# Editing a nanobody against a Kribbella DUF7674 protein

The target is a DUF7674 domain-containing protein from Kribbella.

Target sequence: MITFAQLPSLLVEWFQSAEEPVRTLIRERPGEGAVLTFGIVSECFWWGIFEPALRVHDVDVIVRCLRVAERLLDEGDQVIQDALVVRVLDYLSDPSWQEVVRLYSGPKA

Starting nanobody, numbered sequentially along the chain: QVQLQESGGGLVQAGGSLRLSCAASGSTGVINNMGWYRQAPGKQREFVAISTSVMLYSAGSVKGRFTISRDNAKNTVYLQMNSLEPEDTAVYYCNVVEKRKEYWGQGTQVTVSA

Backbone model:
Amino acid sequence: MITFAQLPSLLVEWFQSAEEPVRTLIRERPGEGAVLTFGIVSECFWWGIFEPALRVHDVDVIVRCLRVAERLLDEGDQVIQDALVVRVLDYLSDPSWQEVVRLYSGPKA
Amino acid sequence: QVQLQESGGGLVQAGGSLRLSCAASGSTGVINNMGWYRQAPGKQREFVAISTSVMLYSAGSVKGRFTISRDNAKNTVYLQMNSLEPEDTAVYYCNVVEKRKEYWGQGTQVTVSA
């Protein structure tokens, strides 16, 4: 099980470009505990990596983001699962992304 | 400059119900992302429920007991809390996301006695 406390460092490990955004968010929002996880998922993962990849059609990054989201939904704790639903799956329901989701997502997405 | 005002908290016996309200002001349009978090003494703040443009969603720990709803005309979100238990005792905070910025209310105390 992946815990919400582990997620910031795992995201940086999975996506090196997330290092500065993750550090900035942690510095700006000290003491938020599990609530910070929602910010990490929305600002650092979705807006920082996933949405830009969708916008420029970077298929390799898109597929990797889908696999990370699926892994987090399967292996993440309840905080992580709630954050993914609220901040990623909600955004992916936009009609602009429906075809990409159909083509590349697994059963969890 | 979104401002949030929570209401509806109080003392209730276990098994009882409360309805929280959060009214958002200072926005020129409909706010699509409004939700509830809670923090019990000595614990971390945790997610409770959210209303977005496409869904109503309650955290797994309260699913089936807590229901979120909204009134777009008033930019107001409600949390119906049923079958309350002592472990639901916490300060409940309204949260709004508008234009990628988060806003928090001051919180309303909910106390559930055995």

All structures and binding outcomes here are computed predictions rather than measurements.

Variant 1. Predicted affinity after N32D stands about level with that of the starting design. The edit swaps an amide for an acid in CDR1, but neither version is placed reliably on the target, so there are no contacts to compare. The start remains the running best.

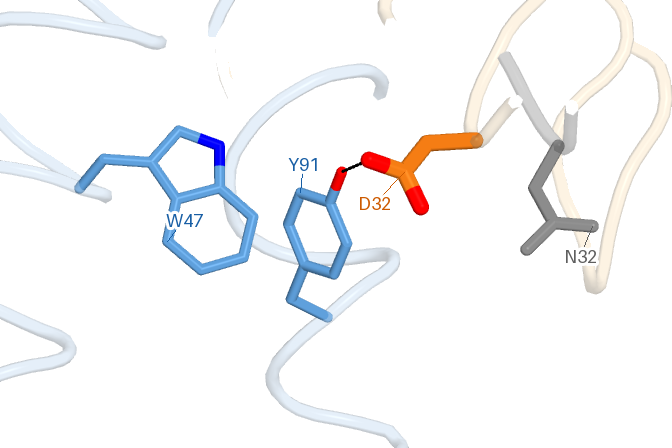
N32D near target Trp47 and Tyr91, with the old binder laid onto the new pose, the old side chain gray, the new one orange and target residues blue. Dashes in these pictures mark polar contacts in a single prediction; the text counts only contacts that most of the models share.

Variant 2. If you make V97L, predicted binding goes up sharply. The binder now has a credible pose, with Leu97 in CDR3 just grazing target Arg87 and Tyr91. The longer hydrophobic side chain may help the loop settle here, though such light contact hardly explains so large a gain. V97L is carried forward.

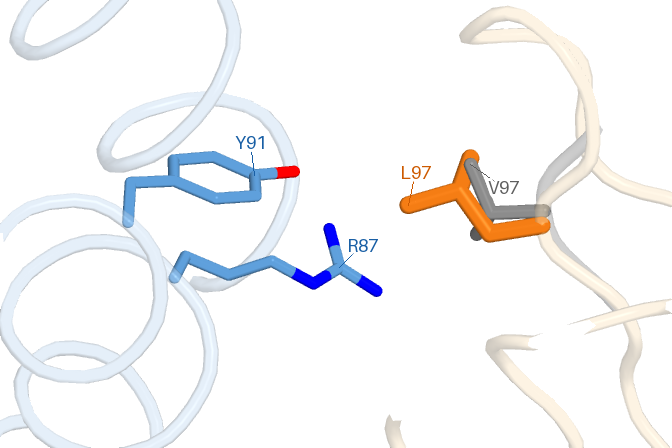
V97L with target Arg87 and Tyr91.

Variant 3. With V54T in place, the binder is predicted to outperform the running best. Val54 in CDR2 rests against target Asp90, whereas the similarly sized threonine hydrogen-bonds to it. A hydroxyl is probably a better neighbour for that carboxylate than a methyl group. V54T is kept.

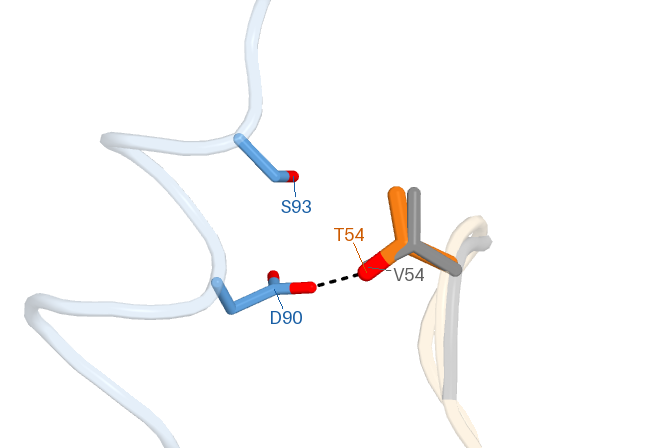
V54T with target Asp90 and Ser93.

Variant 4. For R100H, the computed verdict is a weaker binder. Arg100 in CDR3 forms a salt bridge with target Glu43 and lies against target Trp47. Histidine still touches both but offers Glu43 a hydrogen bond instead, suggesting that arginine's charge or reach matters. Arg100 stays.

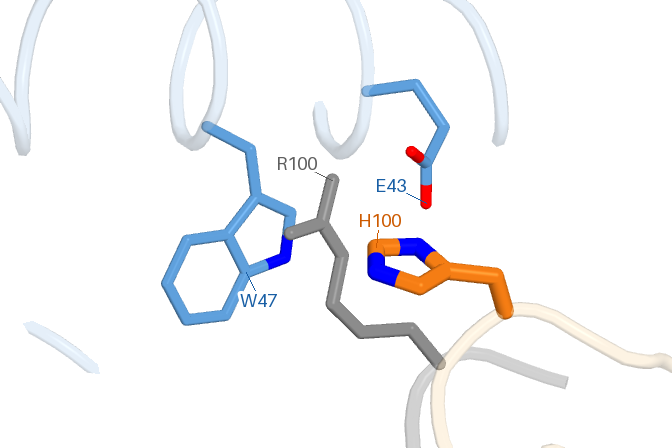
R100H with target Glu43 and Trp47.

Variant 5. Predicted affinity after N32D, now made alongside Leu97 and Thr54, stands far below that of the running best. Neither Asn32 nor Asp32 makes a lasting contact with the target, so the contacts leave this loss unexplained. The edit is dropped.

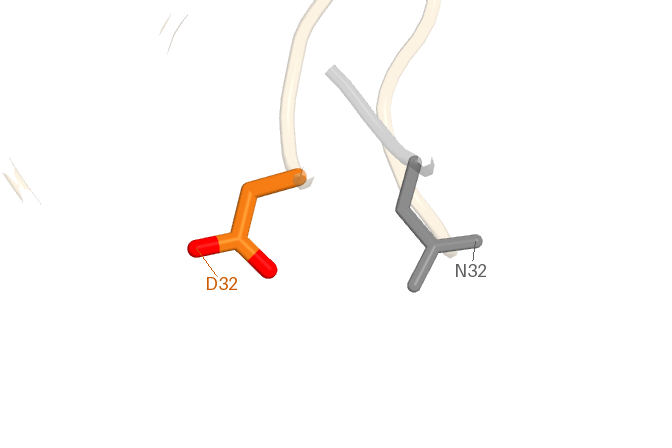
N32D, with no target residue close enough to draw.

Variant 6. If you make N32D/N33Q, predicted binding goes up. Neither original CDR1 asparagine engages the target consistently. Now Gln33 hydrogen-bonds to target Arg87 and the backbone of target Val86, while Asp32 leans on and hydrogen-bonds to target Tyr91, despite the nearby negative charge of target Asp90. Binder Leu97 also settles against Arg87, and binder Phe47 leaves Val86. This comparison alone cannot divide the credit, and both edits are carried forward.

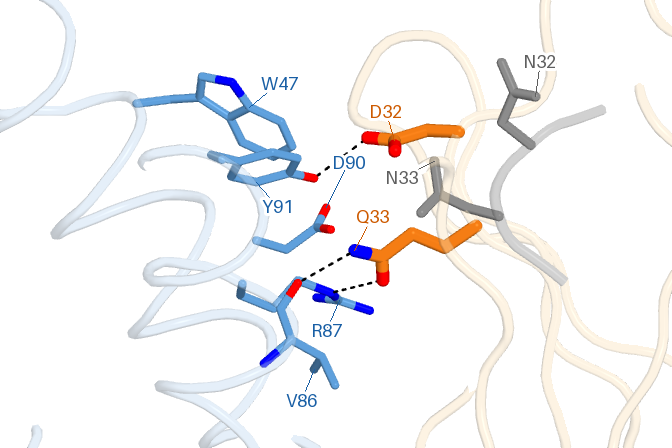
N32D/N33Q with target Trp47, Val86, Arg87, Asp90 and Tyr91.

Variant 7. With T28I in place, the binder is predicted to fall far short of the running best. Neither side chain at this CDR1 position holds on to the target, but binder Asp32 loses its hydrogen bond to target Tyr91 and its proximity to target Asp90. The hydrophobic replacement may act indirectly by reshaping the loop. Thr28 stays.

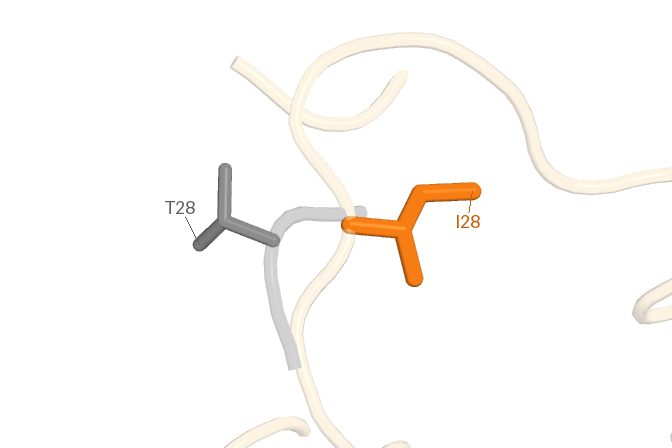
T28I, with the old binder laid onto the new pose and no target residue close enough to draw.

Variant 8. For E98Y, the computed verdict is an improved binder. Position 98 in CDR3 has no persistent target contact before or after, yet binder Arg100 switches its salt bridge from target Glu43 to target Glu51. Trading an acid for an aromatic ring may reposition the loop, though no direct contact accounts for the gain. E98Y joins the running best.

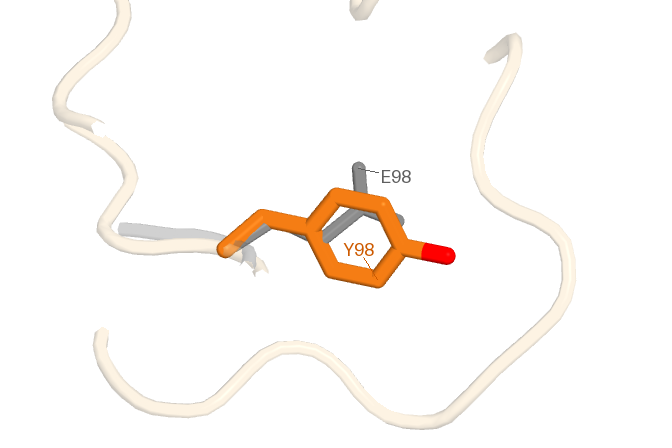
E98Y, with no target residue near enough to show.

Variant 9. Predicted affinity after L97K stands far below that of the running best. Leu97 nestles against target Trp47 and Arg87, and with lysine the binder can no longer be placed reliably. A positive charge probably suits this spot poorly, being partly buried beside an arginine. Leu97 stays.

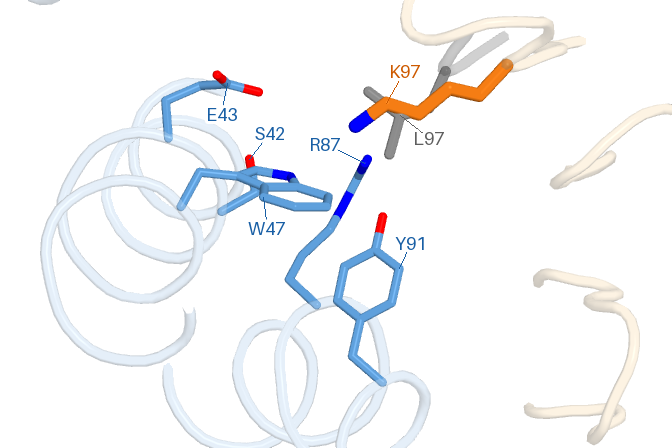
L97K with target Ser42, Glu43, Trp47, Arg87 and Tyr91.

Variant 10. If you make R100F, predicted binding goes down steeply. Arg100 lies against target Trp47 while pairing with target Glu51, and phenylalanine leaves the whole pose uncertain. As with histidine, a ring seems a poor substitute for a long, flexible, positive side chain. The edit is discarded.

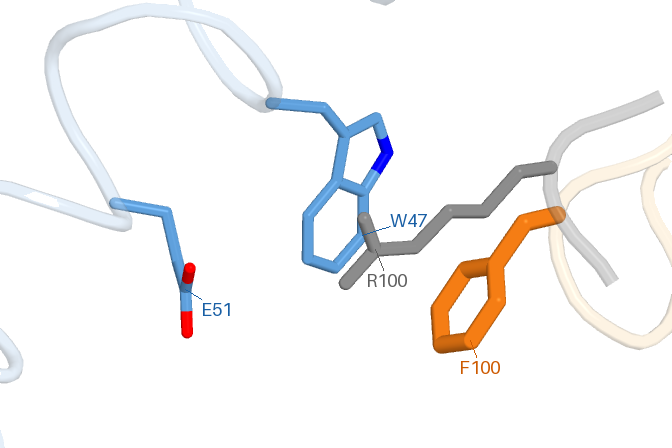
R100F with target Trp47 and Glu51.

Variant 11. With T54R in place, the binder is predicted to roughly match the running best. Thr54 touches and hydrogen-bonds to target Asp90. Arginine also touches it, bonds to its backbone and adds a salt bridge. The cost of ordering a long side chain may offset that extra attraction. Thr54 stays.

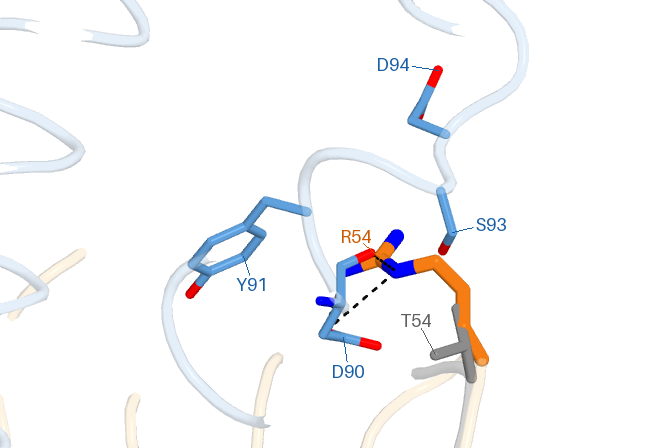
T54R with target Asp90, Tyr91, Ser93 and Asp94.

Variant 12. For E102D, the computed verdict is a roughly equivalent binder. The shorter acid in CDR3 preserves the salt bridges to target Arg29 and Arg87, although it sits near the like charge of target Glu43. Binder Lys101 gains a salt bridge to Glu43, while Leu97 loses target Trp47 and Arg100 loses target Glu51. These shifts appear to balance, and Glu102 stays.

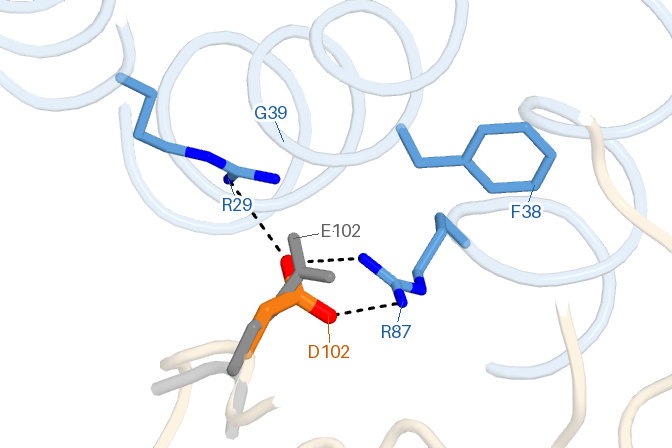
E102D with target Arg29, Phe38, Gly39 and Arg87.

Variant 13. Predicted affinity after E102Q stands far below that of the running best. Neutral glutamine gives up the salt bridges and only brushes target Arg29, Gly39 and Arg87. Binder Leu97 and Arg100 lose the same contacts as in the tolerated E102D variant, which points to the missing negative charge as the likely cause. Glu102 is retained.

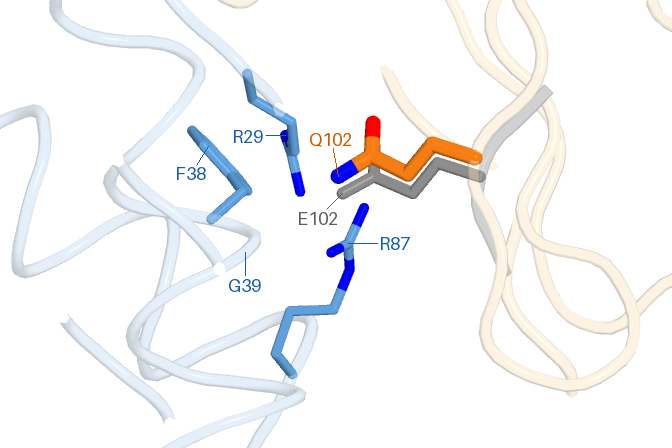
E102Q with target Arg29, Phe38, Gly39 and Arg87.

Variant 14. If you make Q33E, predicted binding goes down. Glutamate lies against target Arg87, forms a salt bridge with it and hydrogen-bonds to target Tyr91. However, glutamine's bond to the target Val86 backbone disappears, and binder Asp32 loses its hold on Tyr91. The amide, which can donate hydrogen bonds, seems more useful here than a new charge pair. Gln33 stays.

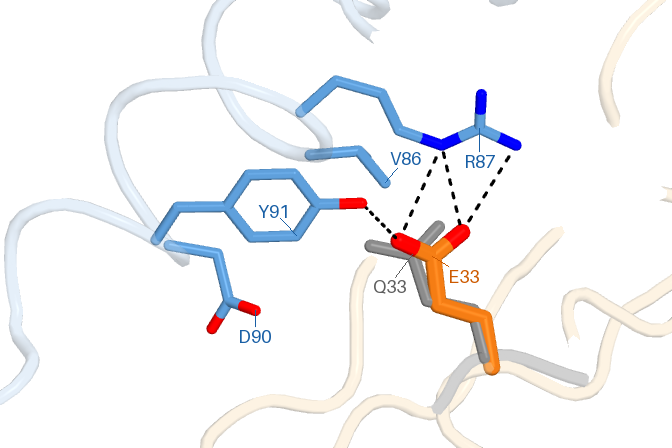
Q33E with target Val86, Arg87, Asp90 and Tyr91.

Variant 15. With L97V in place, the binder is expected to perform about as well as the running best. Valine keeps contact with target Trp47 but not target Arg87. Binder Trp104 gains packing and a hydrogen bond with target Glu32, while binder Arg100 nears the like charge of target Arg55. Leucine's large advantage in variant 2 thus appears to depend on the surrounding sequence. The running best keeps Leu97.

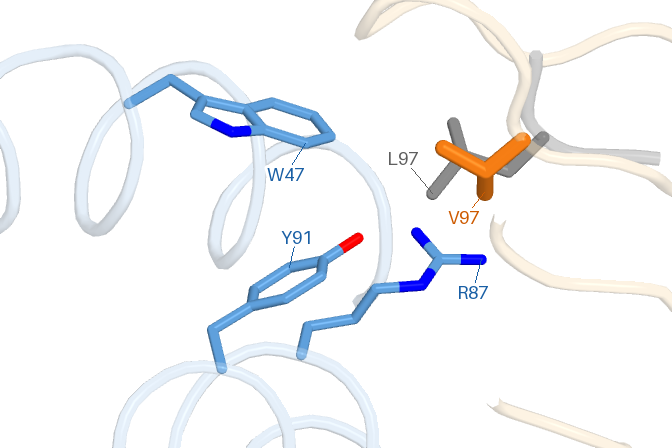
L97V with target Trp47, Arg87 and Tyr91.

Variant 16. For Q33N, the computed verdict is a much weaker binder. Asparagine, one methylene shorter, loses the hydrogen bonds to target Val86 and Arg87 and merely skims that patch, while binder Asp32 lets go of target Tyr91. This isolates one edit from variant 6: with Asp32 present, glutamine matters, probably for its reach. Gln33 is retained.

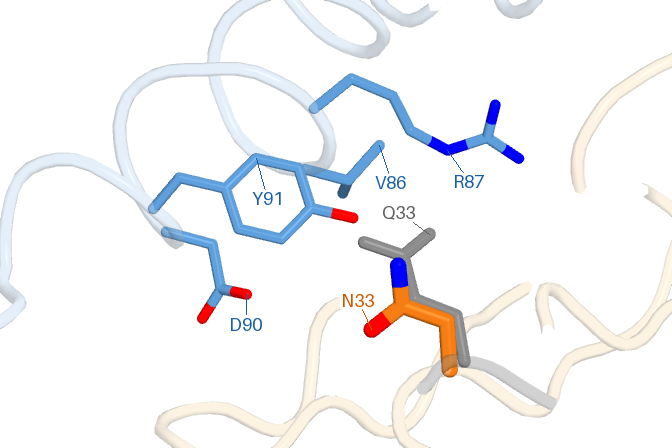
Q33N with target Val86, Arg87, Asp90 and Tyr91.

Variant 17. Predicted affinity after T54K stands about level with that of the running best. Lysine replaces threonine's contacts at target Asp90 with a hydrogen bond to its backbone, and rests against target Ser93. Threonine, arginine and lysine all hydrogen-bond to Asp90, which may be why they fare alike. Thr54 stays.

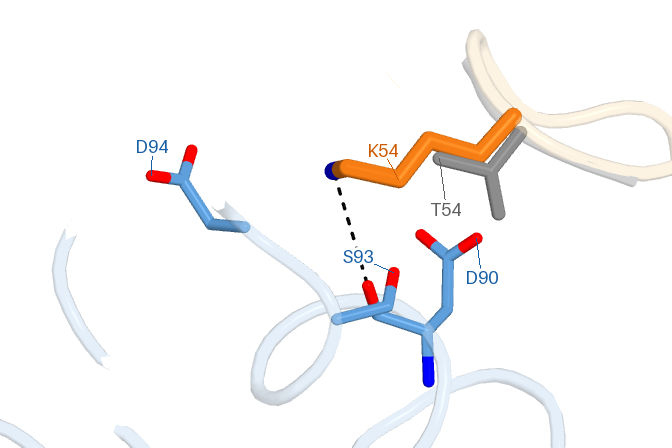
T54K with target Asp90, Ser93 and Asp94.

Variant 18. If you make S53R/R100L, predicted binding goes down. In CDR2, Ser53 grazes target Asp90, and arginine only adds faint contact with target Tyr91 and Asp94. Leu100 stays against target Trp47 but cannot pair with target Glu51. Binder Thr54 gains a backbone hydrogen bond to Asp90, and binder Leu97 loses Trp47. Blaming the loss of Arg100 would fit variants 4 and 10, but neither edit is tested alone. Both are dropped.

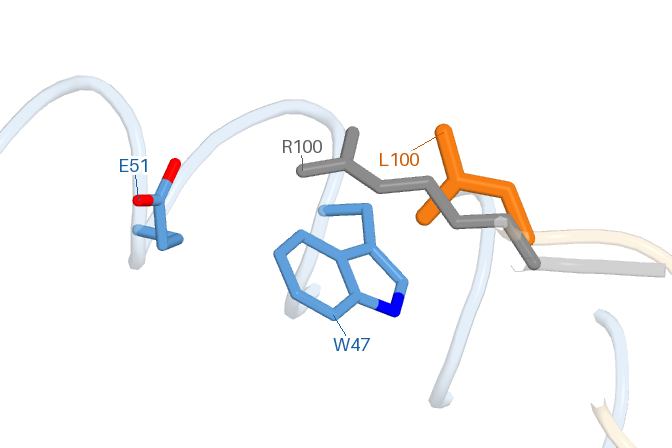
R100L with target Trp47 and Glu51.

The overall best is variant 8, which carries N32D/N33Q/V54T/V97L/E98Y. It is predicted to bind far better than the start, and its interface is modelled with confidence.

Final sequence: QVQLQESGGGLVQAGGSLRLSCAASGSTGVIDQMGWYRQAPGKQREFVAISTSTMLYSAGSVKGRFTISRDNAKNTVYLQMNSLEPEDTAVYYCNVLYKRKEYWGQGTQVTVSA

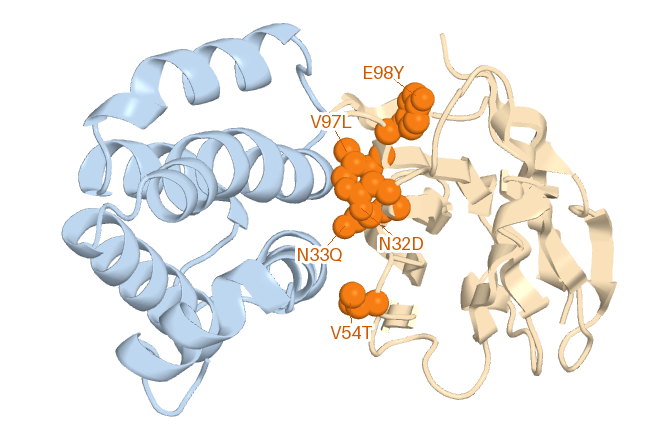
The final complex, with the target pale blue, the binder pale orange and side chains that differ from the start as orange spheres.

Against this target, the predictions favor a CDR3 that combines complementary charges with nonpolar packing. Position 102 calls for an acid, long or short, to pair with target Arg29 and Arg87. Position 100 does best with arginine, which lies against target Trp47 and can reach a nearby glutamate. Position 97 suits leucine or, in the improved design, valine.

Along the target helix bearing Val86, Arg87, Asp90 and Tyr91, they favor hydrogen bonding: glutamine at binder position 33, accompanied by Asp32, and a donor such as threonine at 54. Binder Thr52 also bonds to target Asp90, and binder Tyr57 to target Asp82. Binder Phe47, Ile50, Met55 and Tyr57 cover a patch including target Phe38, Val85 and Val86, while framework Tyr37, Arg45 and Trp104 meet target Val35. These supporting positions are untested by any edit.

The predictions argue against neutralizing binder position 102, putting lysine at 97 or a ring at 100, shortening or charging Gln33, and introducing Asp32 without Gln33. Positions without direct contact matter too, with threonine favored over isoleucine at 28 and tyrosine over glutamate at 98.